# Substitutions in a nanobody designed against a Pseudomonas TIGR02391 family protein

The starting design is a 120-residue nanobody modelled against a TIGR02391 family protein from Pseudomonas. Every structure here is a prediction, and every outcome is calculated from the modelled interface rather than measured.

Starting nanobody: QVQLQESGGGLVQAGGSLRLSCAASGSIFSVNSMGWYRQAPGKQRELVAHSGRSGYANYADSVKGRFTISRDNAKNTVYLQMNSLKPEDTAVYYCNARVLDYYGGGYDYWGQGTQVTVSS

Target: MIFGYIDLAVRFFDSPDLAISTAFRRLEDIVRDRIGVYDKSGSNLFKRAFEGDQSVLHWDDLDRGEQTGKSGLFVAVFLAYRNPRAHREMITDPSEAVREFMLINQLYILEALSIPRVNDVSV

Here is the predicted structure of the unmutated complex.
């Protein structure tokens, strides 16, 4: 059973920056485990998972632009918000931390709604 | 917490038909998608058909035109109508459901499997 982010949401106000950092790390682990690719992290992981017609995961009933937008959101959020936290100590204002946490929550929802791509092509 | 119950497998001659059923029960907030996988001896498990929340259906190329997936959302039940069966369709068929919790987390559940054997 994968716990998702619910325990982090319950404890968010105890340590917002820790909850945010843990949420990013768990999302990577969730996606890595789903697609079975353990040598990738960050944007390369999310590109393998969601980007392009050969992606491992996708969203049903969406056009190509919507697929591209949703896959790109993972990459952009990690570059904009997770990477700075990996390089610097951060004490985030509580109202800003809530907004960042909600943005990460949207990525969890997108991951949860994603389904495996049917792949009938022989290797 | 969530259980999947498969039924409808069995032995059938080539060209015949079978209908598989799978019902999800237990503590269910929302079912995102349901689908069917199969695993033949000595092969890896493969996705056969998948039905999303909107009723959108997706099929492996090897079964398109022969298999039809459908859902009864009121019963959290998925069906696989298998027509024009071939010996290469012989496998254990597994039901899968992706269930969402209240906070949007996704969890995969699996049935025990049902044997489908197609004789030539």
């Amino acid at each position: 059973m994968i716990f998702g982010y619910i325990d982090l949401a319950v404890r968010f106000f105890d340590s917002p920056d820790l909850a945010i950092s843990t949420a990013f790390r768990r999302l990577e682990d969730i996606v890595r485990d789903r697609i079975g690719v353990y040598d990738k992290s960050g944007s390369n992981l999310f590109k393998r998972a969601f980007e392009g017609d050969q992606s491992v995961l996708h969203w049903d009933d969406l056009d190509r632009g919507e697929q591209t937008g949703k896959s790109g959101l993972f990459v952009a959020v990690f570059l904009a918000y997770r990477n700075p936290r990996a390089h610097r100590e951060m004490i985030t204002d509580p109202s800003e931390a809530v907004r960042e946490f909600m943005l990460i929550n949207q990525l969890y929802i997108l991951e949860a709604l994603s389904i495996p791509r049917v792949n009938d092509v022989s290797v | 917490q969530v259980q999947l119950q498969e039924s409808g497998g069995g032995l059938v001659q080539a060209g015949g038909s079978l209908r598989l059923s799978c019902a999800a029960s237990g503590s269910i907030f929302s079912v995102n998608s349901m689908g069917w996988y199969r695993q033949a001896p000595g092969k890896q498990r493969e996705l056969v058909a998948h039905s999303g929340r909107s009723g959108y259906a997706n099929y492996a190329d090897s079964v398109k035109g022969r298999f039809t997936i459908s859902r009864d959302n009121a019963k959290n039940t998925v069906y696989l109508q298998m027509n024009s069966l071939k010996p290469e369709d012989t496998a254990v068929y597994y039901c899968n459901a992706r269930v969402l919790d209240y906070y949007g987390g996704g969890y995969d559940y699996w049935g025990q499997g049902t044997q489908v054997t197609v004789s030539s």

In CDR3, binder Arg98 forms a salt bridge with target Glu111 and rests against Ala112, hydrogen bonding to its backbone. It also lies near the like charge of target Arg34. Binder Leu100 meets target Ala112 too, while binder Tyr103 reaches target Ile6 and binder Tyr107 covers target Met1 and Phe3.

In CDR1, Asn32 sits against target Leu113. CDR2 places His50 on target Ile115 and Tyr56 on target Asp60, and its Asn58 joins framework Leu47 at target Val118. Numbering is sequential along each chain. Every substitution is in the binder, and each mutant is compared with the current lead, initially this design.

## Asparagine 32 to serine, glycine 52 to aspartate

Together, Ser32 and Asp52 are expected to hurt. Asn32 rests on target Leu113 and Gly52 grazes target Asp60, but the mutant cannot be placed reliably. Repulsion between the two aspartates is plausible, though shortening residue 32 could matter as well.

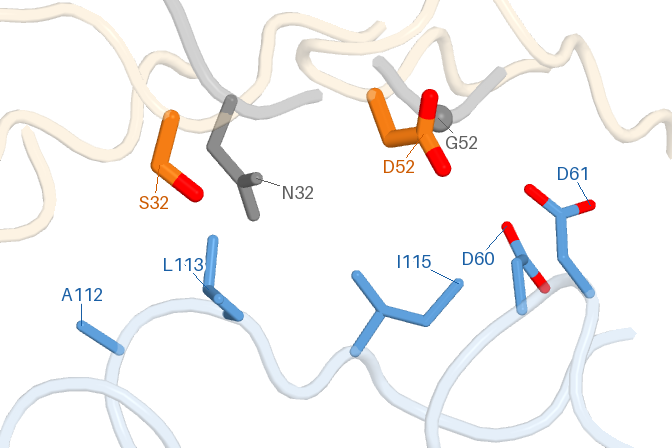
Asparagine 32 to serine and glycine 52 to aspartate, with old side chains gray, new ones orange, and target residues including Asp60 and Leu113 blue. In every panel, a dashed line is a polar contact in that particular model; the description keeps to bonds found in a majority of the models.

## Asparagine 32 to glutamine, tyrosine 56 to tryptophan

With Gln32 and Trp56, predicted affinity decreases. Both enlarge side chains that already touch the target, at Leu113 and Asp60 respectively. Crowding is possible, but the modelled complex is too uncertain to show it.

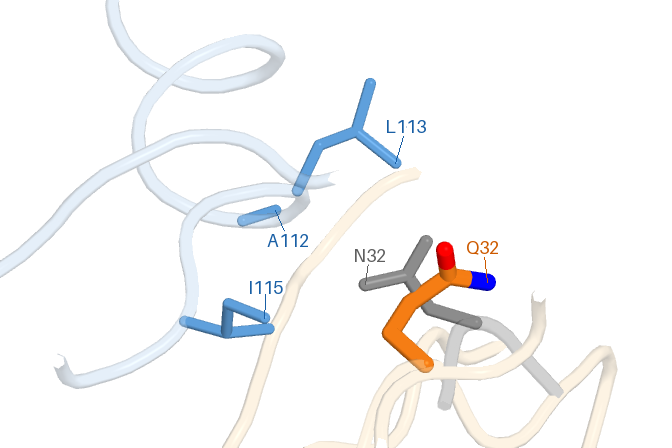
Asparagine 32 to glutamine near target Ala112, Leu113 and Ile115.

## Arginine 98 to tyrosine, glycine 104 to alanine

The Tyr98 and Ala104 mutant is disfavored by the calculation, and its placement is unclear. Tyrosine cannot keep the salt bridge to target Glu111, while alanine adds a methyl where glycine skims target Tyr108, Ile109 and Ala112. Either could be responsible.

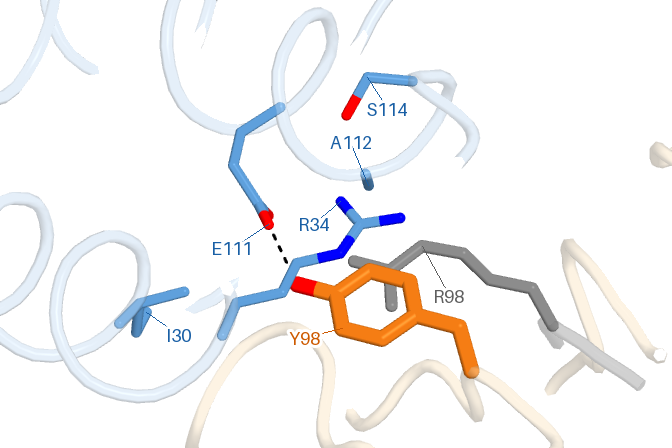
Arginine 98 to tyrosine with target Arg34, Glu111 and Ala112.

## Arginine 98 to glutamine, tyrosine 107 to valine

Carrying Gln98 and Val107, the nanobody is predicted to bind more weakly. It gives up the charge that pairs with target Glu111 and the ring that covers target Met1 and Phe3. No dependable arrangement emerges, and the two effects cannot be separated.

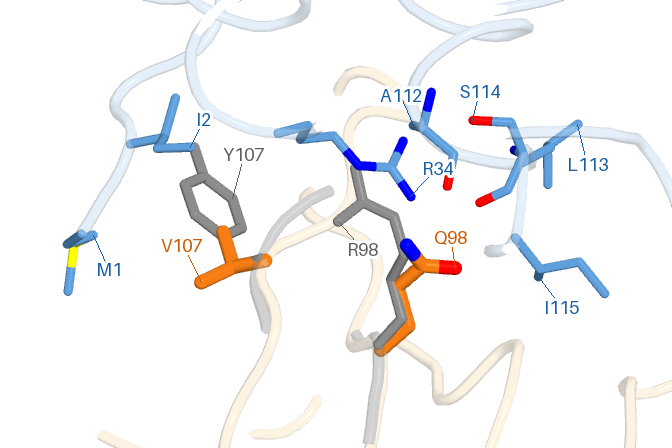
Arginine 98 to glutamine and tyrosine 107 to valine, overlaid on the earlier pose with target Met1, Arg34 and Ala112.

## Asparagine 32 to lysine, glycine 106 to alanine

Lys32 with Ala106 is inferior by the score. A long, charged side chain may suit target Leu113 poorly, and alanine restricts a loop position that brushes target Ala112. Both ideas are inferences, since the mutant has no trustworthy orientation.

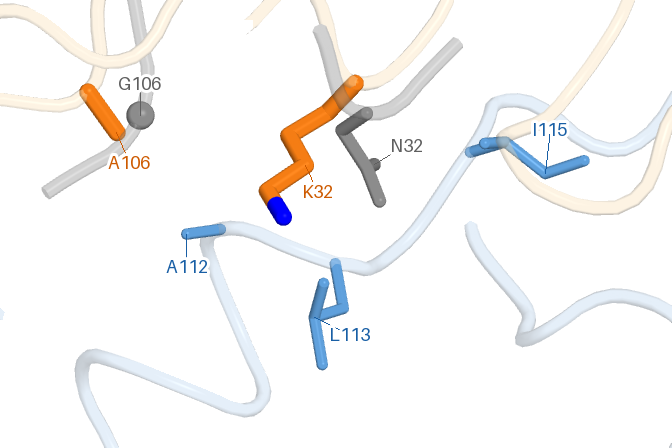
Asparagine 32 to lysine and glycine 106 to alanine, with target Ala112 and Leu113.

## Tyrosine 103 to isoleucine, glycine 106 to histidine

Introducing Ile103 and His106 decreases predicted affinity. The ring lying on target Ile6 is removed, and another appears where glycine lightly touches target Ala112. The prediction leaves the new contacts unresolved.

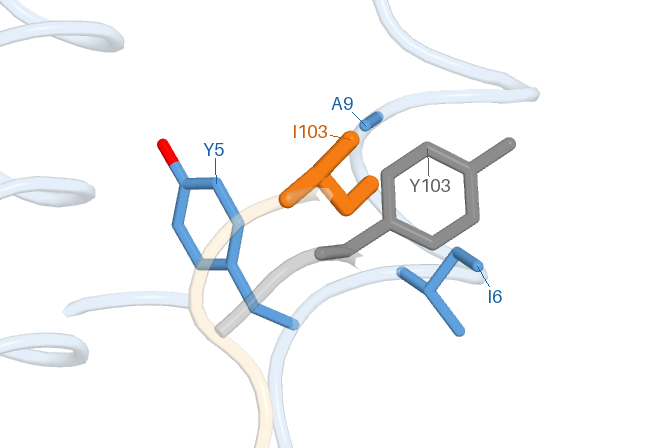
Tyrosine 103 to isoleucine beside target Tyr5, Ile6 and Ala9.

## Glycine 106 to tryptophan

Trp106 alone is expected to hurt. Gly106 has only a glancing contact with target Ala112, yet this substitution is enough to make the docking uncertain. The loop may lack room for an indole, or it may need glycine's backbone freedom.

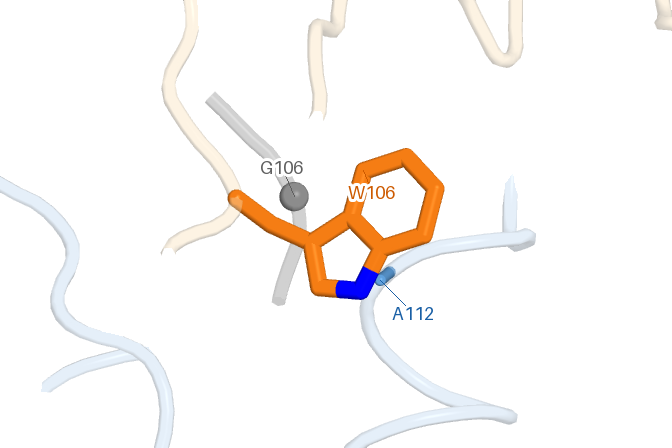
Glycine 106 to tryptophan near target Ala112.

## Asparagine 32 to glutamate, tyrosine 103 to aspartate

The combination of Glu32 and Asp103 is disfavored by the calculation. The original residues meet target Leu113 and Ile6, hydrophobic side chains that offer a carboxylate little in return for shedding water. That could explain the result, although no credible complex confirms it.

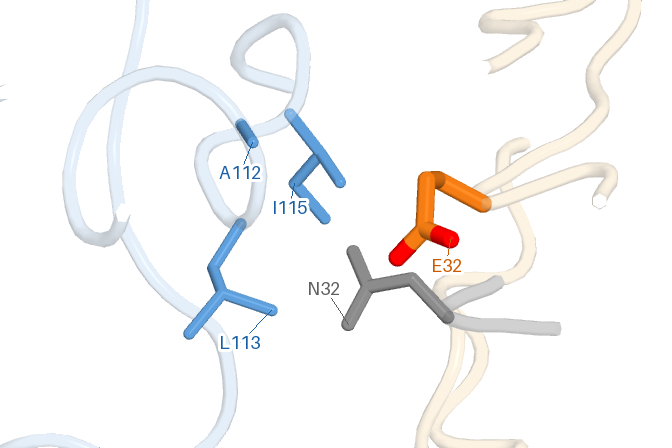
Asparagine 32 to glutamate with target Ala112, Leu113 and Ile115.

## Tyrosine 59 to methionine

Met59 leaves predicted affinity about the same. Old and new side chains alike only brush target Val118. Elsewhere, binder Ser54 gains a hydrogen bond to target Asp61 and binder Asp108 a salt bridge to target Arg34, without a clear net benefit. The starting design remains the current lead.

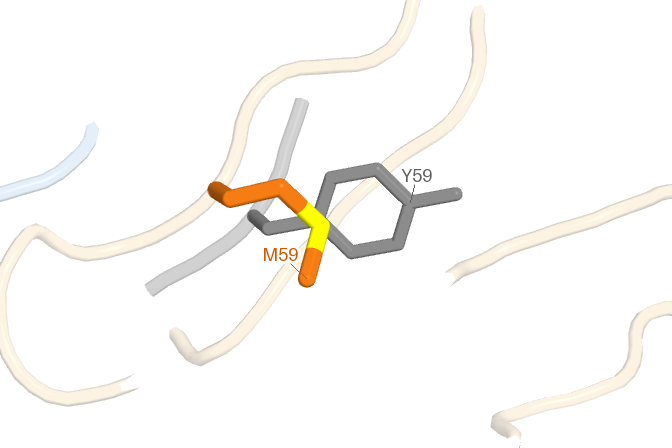
Tyrosine 59 to methionine, with no target residue near enough to draw.

## Tyrosine 56 to aspartate, glycine 106 to serine

The mutant with Asp56 and Ser106 is predicted to bind more weakly, with no well-defined position on the target. An acid replaces the ring against target Asp60, which may cause repulsion. Losing the flexible glycine near target Ala112 could also contribute.

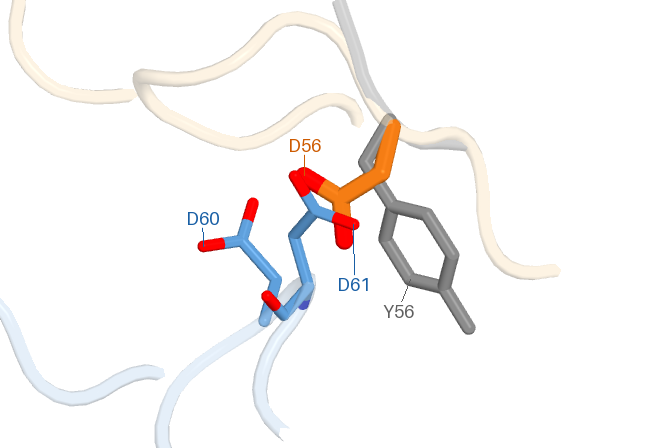
Tyrosine 56 to aspartate, laid onto the earlier pose beside target Asp60 and Asp61.

## Glycine 52 to glutamate, leucine 100 to proline

Glu52 plus Pro100 is inferior by the score. Glutamate would bring negative charge toward target Asp60, while proline removes the leucine resting on target Ala112 and constrains CDR3. The geometry is too doubtful to choose between these explanations.

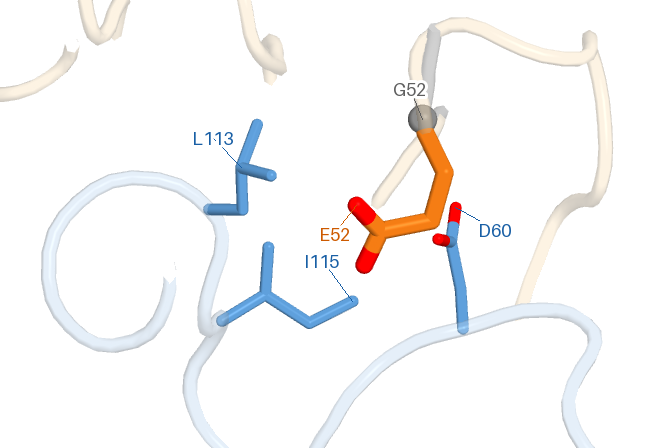
Glycine 52 to glutamate, superimposed on the earlier pose with target Asp60, Leu113 and Ile115.

## Arginine 98 to glutamate, glycine 105 to leucine

When Glu98 and Leu105 are combined, predicted affinity decreases. Charge reversal removes the pairing with target Glu111, and leucine adds bulk where glycine skirts target Ala112. Any attraction to target Arg34 apparently fails to compensate. No convincing complex results, and the starting design stays.

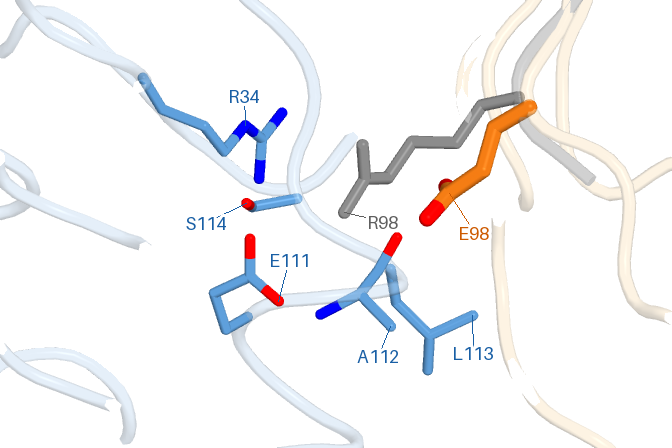
Arginine 98 to glutamate, placed on the earlier pose with target Arg34, Glu111 and Ala112.

## Arginine 53 to proline, tyrosine 102 to arginine

With Pro53 and Arg102, the nanobody is predicted to bind far more tightly and becomes the current lead. Arg53 only grazes target Asp60, whereas Pro53 fits against both Asp60 and Ile115. Binder His50 gains contact with target Pro116, binder Asp108 forms a salt bridge with target Arg34, and binder Tyr56 loses its packing against Asp60.

Proline may hold CDR2 in a shape that suits this surface. Residue 102 makes no persistent target contact in either form, but an indirect effect is possible, so the gain belongs to the pair.

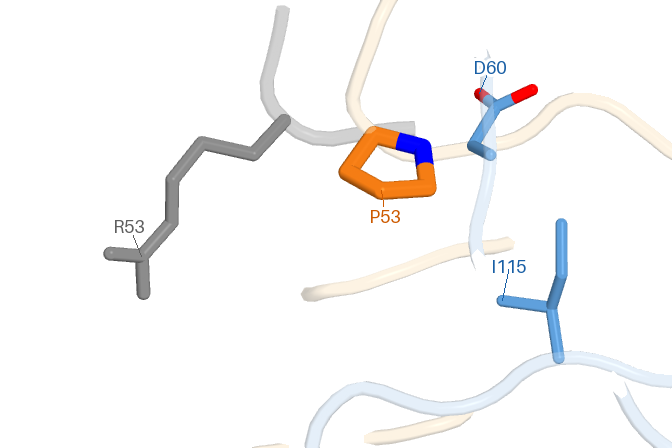
Arginine 53 to proline beside target Asp60 and Ile115.

## Asparagine 32 to leucine

On its own, Leu32 is expected to hurt, and it is not kept. In the current lead, Asn32 both touches target Leu113 and hydrogen bonds to its backbone. Leucine's side chain cannot make that bond and lies against target Ala112, which binder Leu100 stops packing against. Binder Pro53 trades target Asp60 for Leu113, and binder Tyr56 returns to Asp60. The small amide probably helps keep the loops aligned.

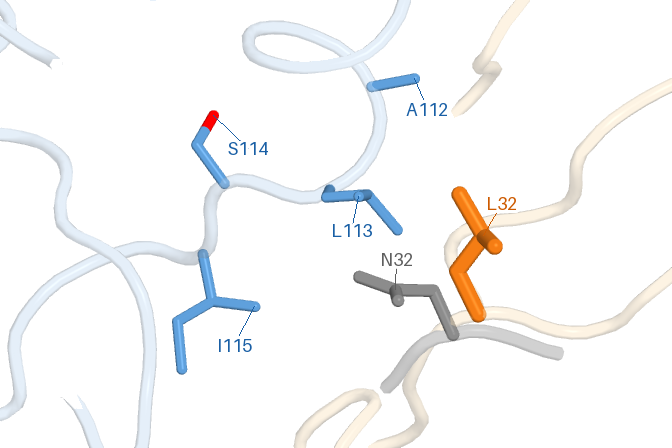
Asparagine 32 to leucine with target Ala112, Leu113, Ser114 and Ile115.

## Tyrosine 56 to lysine

Lys56 increases predicted affinity and joins the current lead. Tyrosine lightly touches target Asp60, and lysine just reaches Asp60 and Asp61, while binder Pro53 loses its packing on target Ile115. Close contacts therefore do not explain the gain. Longer-range attraction to the acidic loop might, which would also fit the poorer result of the pair containing Asp56.

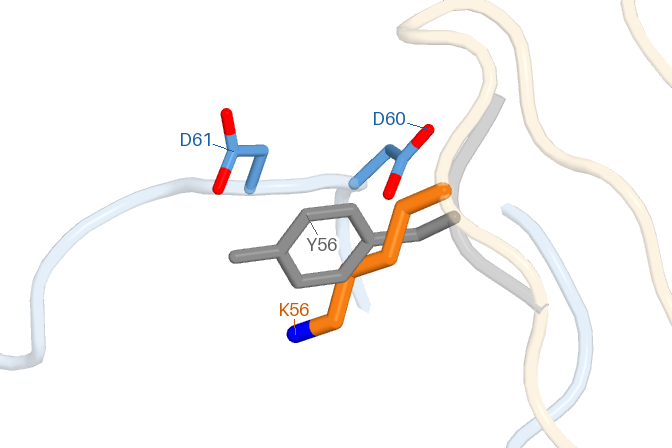
Tyrosine 56 to lysine near target Asp60 and Asp61.

## Histidine 50 to glycine, serine 54 to isoleucine

Gly50 with Ile54 is disfavored by the calculation, so neither carries forward. His50 lies against target Ile115 and Pro116, but glycine manages only a faint contact with Val118. Ser54 hydrogen bonds to target Asp60 through backbone and side chain, whereas isoleucine simply leans on Asp60 and Asp61. Lost packing and lost polar bonding are both plausible costs.

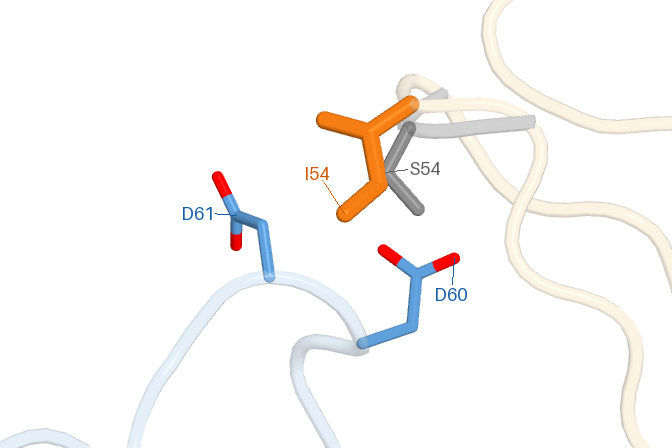
Serine 54 to isoleucine beside target Asp60 and Asp61.

## Histidine 50 to isoleucine, tyrosine 107 to threonine

The Ile50 and Thr107 mutant is superior by the score and becomes the current lead. Isoleucine keeps histidine's contacts with target Ile115 and Pro116, and may match their nonpolar surfaces better. By this stage Tyr107 has no lasting target contact, and neither does threonine. The contact pattern is unchanged, and the benefit cannot be assigned to either substitution alone.

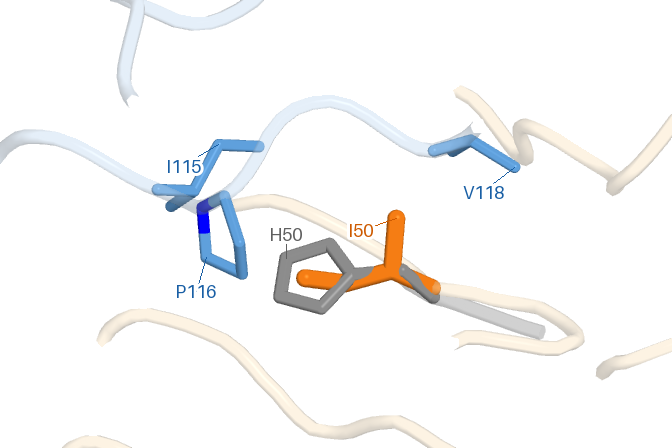
Histidine 50 to isoleucine with target Ile115, Pro116 and Val118.

## Serine 33 to aspartate

With Asp33, predicted affinity is essentially unchanged, and the current lead keeps serine. Aspartate turns a marginal contact with target Ile115 into closer packing, but placing a charge against a hydrophobic side chain may cancel the benefit.

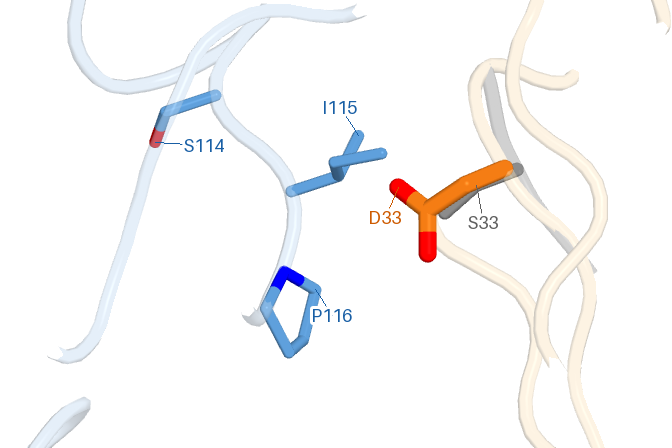
Serine 33 to aspartate near target Ser114, Ile115 and Pro116.

## The final design

The best design overall carries histidine 50 to isoleucine, arginine 53 to proline, tyrosine 56 to lysine, tyrosine 102 to arginine and tyrosine 107 to threonine. It is predicted to bind far more tightly than the starting design, and its interface is modelled with confidence.

Final nanobody: QVQLQESGGGLVQAGGSLRLSCAASGSIFSVNSMGWYRQAPGKQRELVAISGPSGKANYADSVKGRFTISRDNAKNTVYLQMNSLKPEDTAVYYCNARVLDRYGGGTDYWGQGTQVTVSS

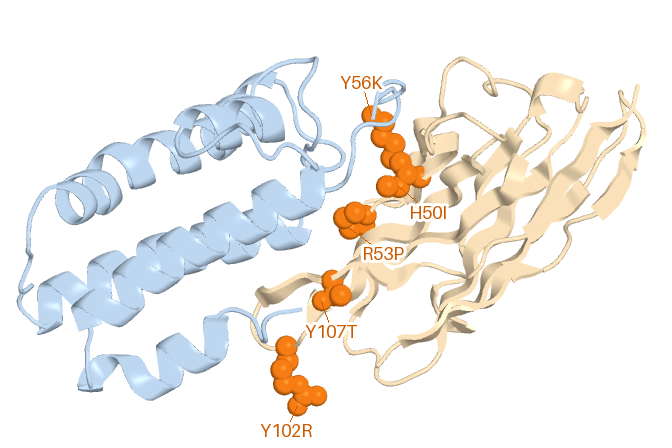
The final complex, with the target pale blue, the binder pale orange and side chains that differ from the start as orange spheres.

## What this target wants from a binder

At the target helix carrying Glu111, Ala112 and Leu113, the predictions favor keeping polar anchors alongside nonpolar packing. Binder Asn32 and Arg98 hydrogen bond to the backbone, Arg98 pairs with Glu111, and binder Leu100 covers Ala112 and Leu113. Nearby, binder Asp108 pairs with target Arg34. Of these binder positions, only 32 is tested by a single substitution.

Along target Ile115, Pro116 and Val118, the favored surface is mostly hydrophobic, supplied by binder Leu47 and Ile50 with Asn58 alongside. Facing target Asp60 and Asp61, the best-scoring arrangement has a rigid proline at binder position 53, a hydrogen-bonding serine at 54 and a positive lysine at 56.

The calculation disfavors leucine at binder position 32 and tryptophan at 106. Paired substitutions also suggest, less firmly, avoiding acids at 52 or 56, glycine at 50, a hydrophobic residue at 54 and the loss of Arg98.